Designing a small protein binder for a Pseudomonas chlororaphis AAA family ATPase

The target, an AAA family ATPase from Pseudomonas chlororaphis: MENIAQVINPDDYLETEFGREFTPERNKQAWALAYARLETELARAAAGARLYVVMGVQGAGKSRWVAENAERLGARAIVFDAALPARRHRQRLLALARQYAVPVIGVFVRASLEQALLRNARRALDKRVPEAALKSVFAMLEPPCEAEGFLRVESAGEGDLG

The starting binder: NEEEQERILREILSKFSEDQLEELREVLAEKMAEGDNSEREKRFLEILAKVLEEAMAKGGGSGGDEDFEIFIEIITNDDFYFV

All structures and binding outcomes here are computed predictions, not measurements.

1. Problem: The starting binder is the first working design, and substitutions always name binder residues. What do I70L in helix 4 and D78G in the tail loop do to it? Solution: The pair is predicted to be deleterious and is dropped. L70 keeps target P130 but loses A133, while G78 gives up a salt bridge to target R88. Binder I74 also loses contacts, and either substitution could be responsible.

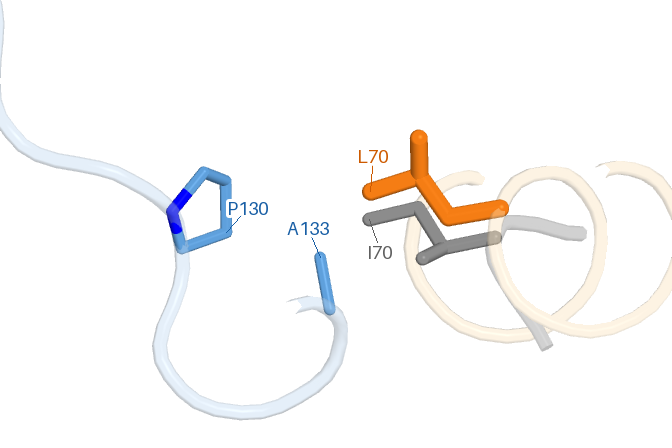
I70L beside target P130 and A133, with the old side chain gray, the new one orange and target residues blue. Dashes in these pictures mark polar contacts in a single prediction; some don't hold up in repeat predictions, and the text doesn't count them.

2. Problem: How do K31W in helix 2 and D78H fare? Solution: The mutant scores level with the working design, which stays. W31 replaces a positive charge near target R88 with a ring that rests against it. H78 trades the salt bridge for packing and a hydrogen bond to that arginine's backbone. Contacts lost elsewhere may offset any gain.

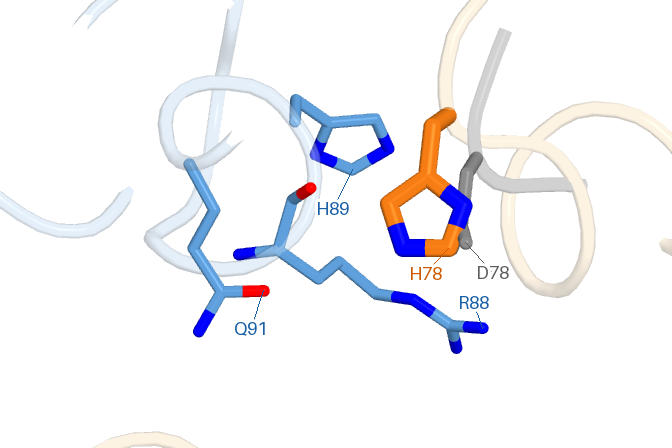
D78H with target R88, H89 and Q91.

3. Problem: What follows from F82Y and V83S at the binder's C-terminus? Solution: Together they are predicted to be beneficial, and both enter the working design. Y82 preserves the ring's contacts with target F22, V129, P130 and A133 and adds a backbone hydrogen bond with Q58. S83 hydrogen-bonds to target D11 and pairs backbone to backbone with A83. Adding polar bonds while keeping the packing probably helps, though neither substitution is tested alone.

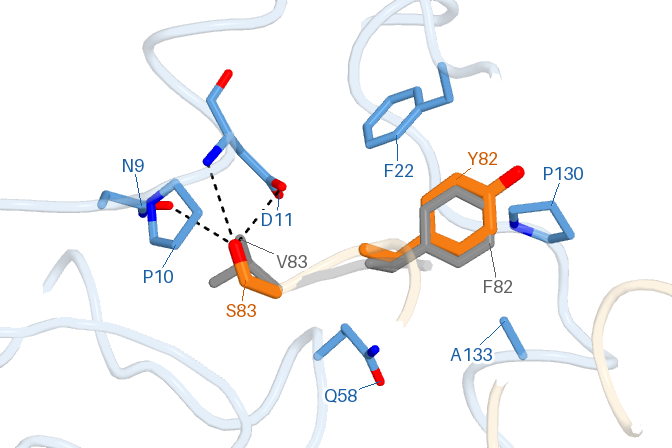
V83S and F82Y with target P10, D11, F22, Q58, P130 and A133.

4. Problem: How does helix 4 respond to F71Y and I74V? Solution: This mutant scores below the working design. Y71 meets target S136 just as phenylalanine does. The shorter V74 touches target S136 and M140 but loses A133, V137 and a backbone hydrogen bond to R88. Valine may underfill this largely nonpolar patch, although Y71 could share the blame.

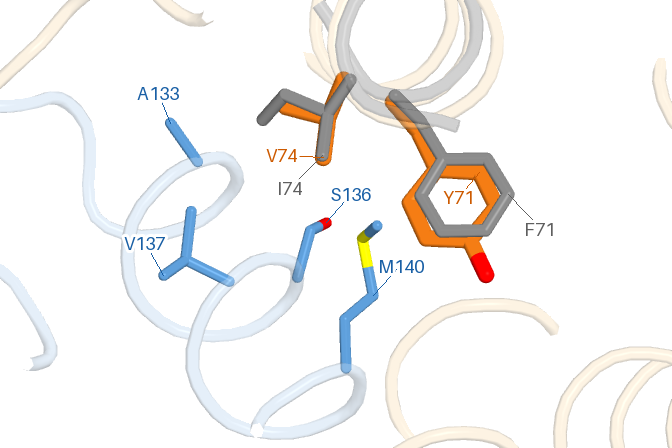
I74V and F71Y with target A133, S136, V137 and M140.

5. Problem: What happens with D78E and S83L in the tail? Solution: The predicted effect is deleterious. E78 keeps its charge, yet only grazes target R88 and H89. L83 has no hydroxyl, and the hydrogen bonds to target D11 and A83 give way to faint contacts. The terminus seems to suit a small polar residue, but the two effects cannot be separated.

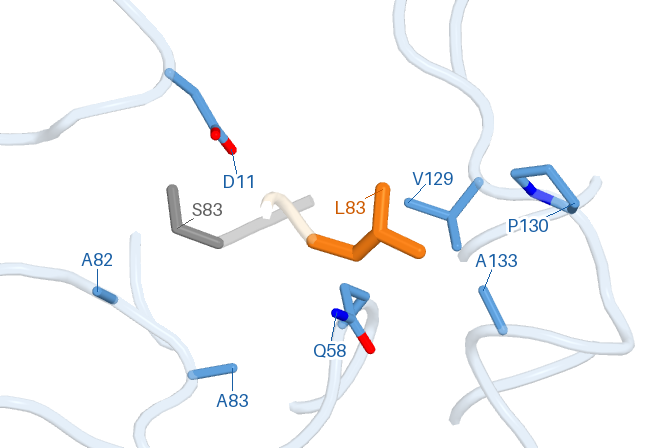
S83L with target D11, Q58, A82 and A83.

6. Problem: What if helix 4 carries F71L and I74L? Solution: The pair is predicted to be neutral and is not kept. L71 hardly reaches target S136, suggesting that the ring there is dispensable. L74 retains target S136, V137 and the backbone bond to R88, exchanges A133 for M140, and adds a backbone bond to H89. Being the same size as isoleucine, it plausibly fills the same space.

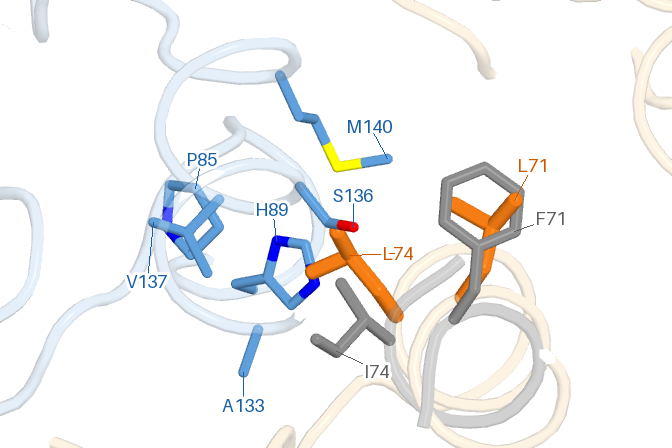
I74L and F71L with target H89, A133, S136, V137 and M140.

7. Problem: And if F71L is paired with I74Y? Solution: The mutant scores below the working design. It differs from the previous mutant only at position 74, which implicates the tyrosine. Y74 keeps isoleucine's contacts and adds target M140, so those contacts do not explain the decline. A bulky ring with a hydroxyl may fit this patch less comfortably.

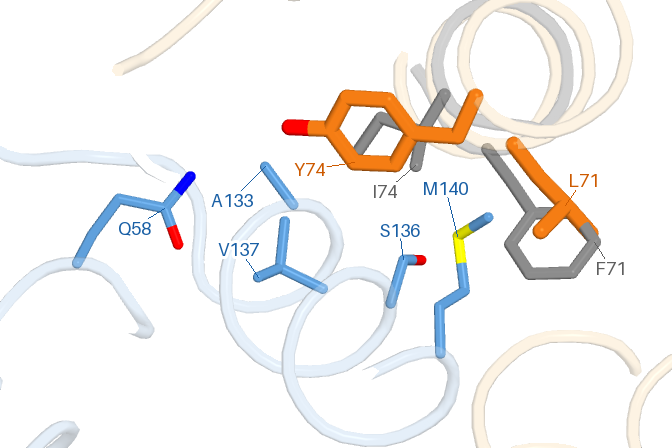
I74Y and F71L with target Q58, A133, S136, V137 and M140.

8. Problem: What does Q5R do in helix 1? Solution: It is predicted to be neutral, so Q5 stays. Arginine keeps the hydrogen bond to the backbone of target A139 and also reaches that of L141. Tethering a long, flexible side chain may cost as much as the added bond returns.

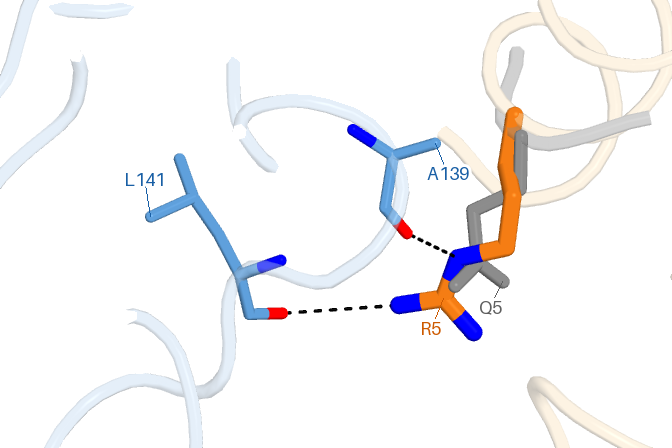
Q5R with target A139 and L141.

9. Problem: How do R40M in helix 3 and D78Q compare with the working design? Solution: They score about the same and are set aside. M40 lies against target E142, as arginine does, and extends to P143. Q78 only brushes target R88 and H89. As with histidine at 78, losing the salt bridge appears tolerable, at least alongside this second substitution.

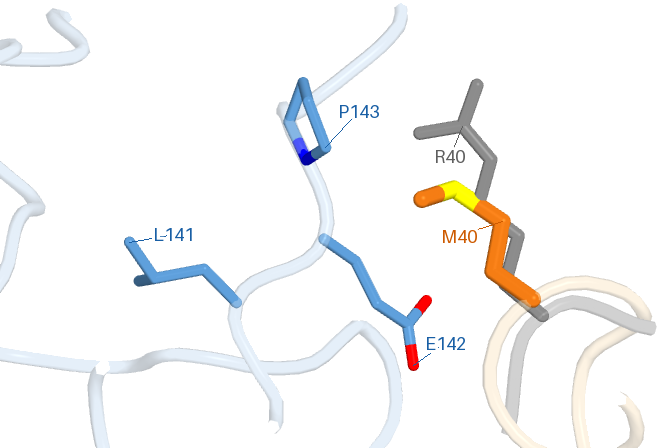
R40M with target L141, E142 and P143.

10. Problem: What comes of L9Y in helix 1 with Y82E in the tail? Solution: The combination is predicted to be strongly deleterious. The mutant cannot be placed reliably on the target, so its contacts are unknown. In the working design, L9 touches target A139 and Y82 sits among F22, V129, P130 and A133. A carboxylate would probably suit that nonpolar cluster poorly, but Y9 may contribute too.

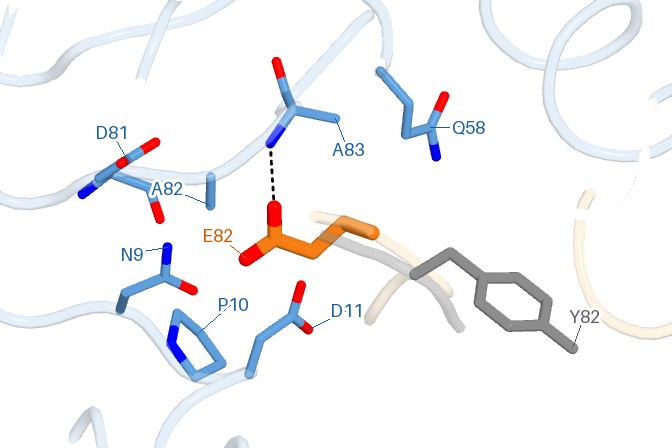
Y82E with target N9, P10, D11, Q58, A82 and A83.

11. Problem: What is the effect of T76Q in helix 4 with Y82W? Solution: The prediction is neutral, leaving the working design unchanged. T76 scarcely meets target R88, and Q76 makes no lasting contact. W82 reproduces tyrosine's packing and its backbone bond with target Q58, so this site seems to accept a larger aromatic ring.

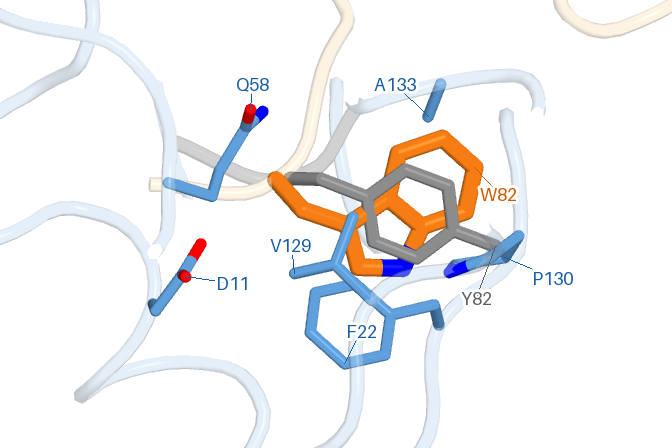
Y82W with target F22, Q58, V129, P130 and A133.

12. Problem: How does K31Q fare on its own? Solution: It scores above the working design and is carried forward. K31 puts a positive charge near target R88, whereas Q31 is uncharged and makes no persistent target contact. Relief of repulsion is the likely benefit. Tryptophan also removes this charge without a net gain, but its bulk or the accompanying D78H may mask the effect.

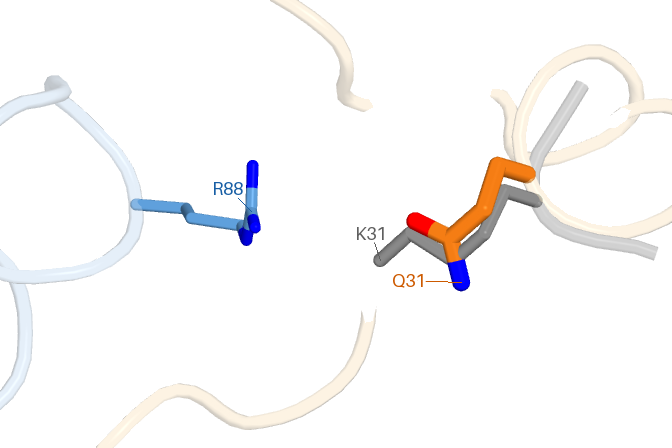
K31Q with target R88.

13. Problem: What does adding a hydroxyl through F80Y do in the tail? Solution: The substitution is predicted to be deleterious. Y80 gains a hydrogen bond to target Q58 but loses contact with P85 and H89. Binder D79 and S83 also lose backbone bonds to target N27 and A83, respectively. Accommodating the hydroxyl apparently pulls the ring and its neighbors out of position.

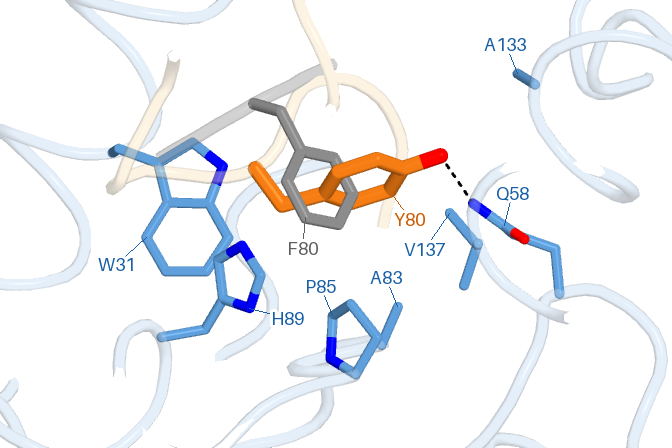
F80Y with target W31, Q58, A83, P85, H89 and V137.

14. Problem: What about D79E and Y81P, on either side of binder F80? Solution: The mutant scores above the working design and replaces it. E79 retains the contacts with target N27, W31 and R92, including the R92 salt bridge, and adds a backbone hydrogen bond with W31. P81 leaves target T23 and P24 for F22 while keeping N27. Proline may stiffen the tail in a useful shape, though the credit cannot be divided. The gain comes despite binder S83 losing some contacts with target P10 and D11.

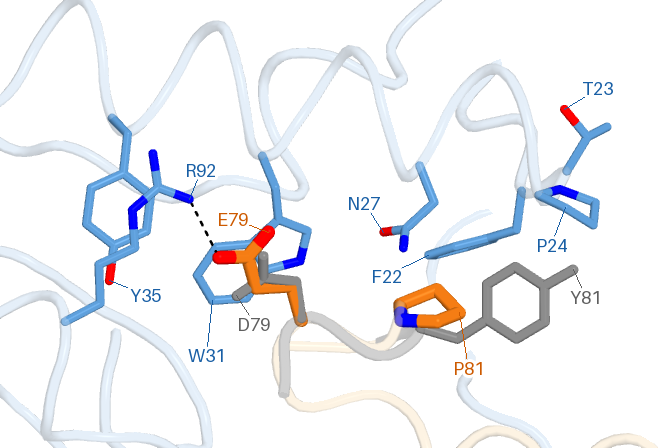
D79E and Y81P with target F22, T23, P24, N27, W31 and R92.

15. Problem: How does the tail take D78F and Y82K? Solution: The mutant scores far below the working design, and the binder shifts on the target. F78 leaves target R88 for N27, K28 and W31, while K82 finds no stable partner. Binder E79 loses its salt bridge to target R92. Both mutants with a charge at 82 fare badly, suggesting that the ring anchors the tail, although each carries another substitution.

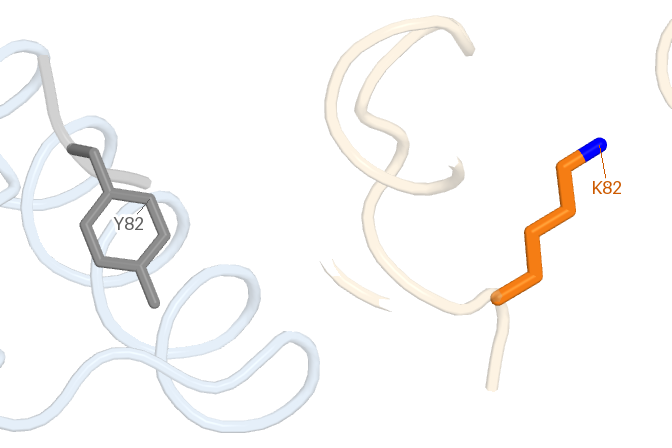
Y82K, with the old binder superimposed on the mutant and no target residues drawn.

16. Problem: What does Q5R do in the current working design? Solution: Once more it is predicted to be neutral and is not adopted. R5 again bonds to the backbone of target L141 as well as A139, so the added contact brings no clear gain in either background.

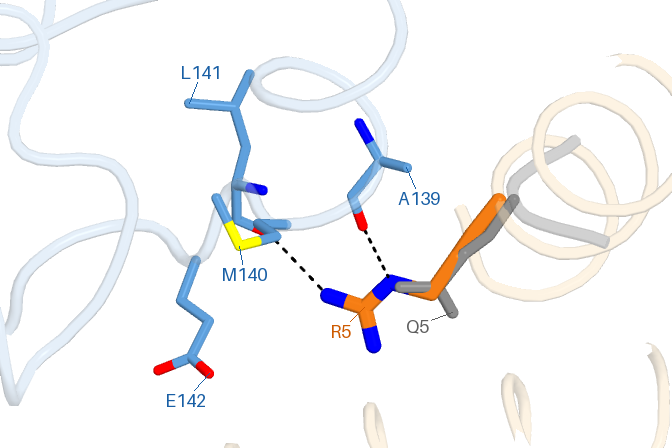
Q5R with target A139, M140, L141 and E142.

The best design carries K31Q, D79E, Y81P, F82Y and V83S. It scores far above the starting binder, and its interface is predicted with confidence.

Its sequence: NEEEQERILREILSKFSEDQLEELREVLAEQMAEGDNSEREKRFLEILAKVLEEAMAKGGGSGGDEDFEIFIEIITNDEFPYS

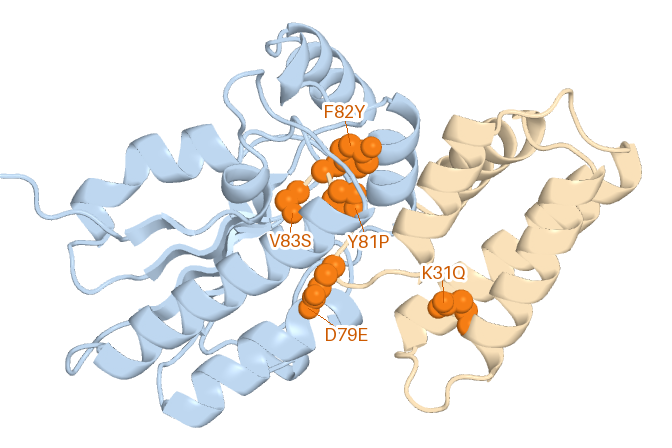
The final complex, with the target pale blue, the binder pale orange and side chains that differ from the start as orange spheres.

For this target, the predictions favor a closely fitted binder tail: phenylalanine at 80 against target A83, P85, H89 and V137, and tyrosine or tryptophan at 82 against target F22, V129, P130 and A133. Around these rings they favor E79 near target W31 and R92, proline at 81 and serine at 83 beside target D11, each gained as part of a pair. Binder position 74 suits isoleucine or leucine against target S136 and V137, and position 31 suits uncharged glutamine near target R88. Binder I8, L9, F44 and I70 supply further nonpolar contact in the model, while positions 5, 40, 71 and 78 appear more permissive.

The predictions most clearly disfavor tyrosine at binder positions 74 and 80 and lysine at 31. With less certainty, because they come from paired substitutions, they also argue against a charge at 82, valine at 74 and leucine at 83.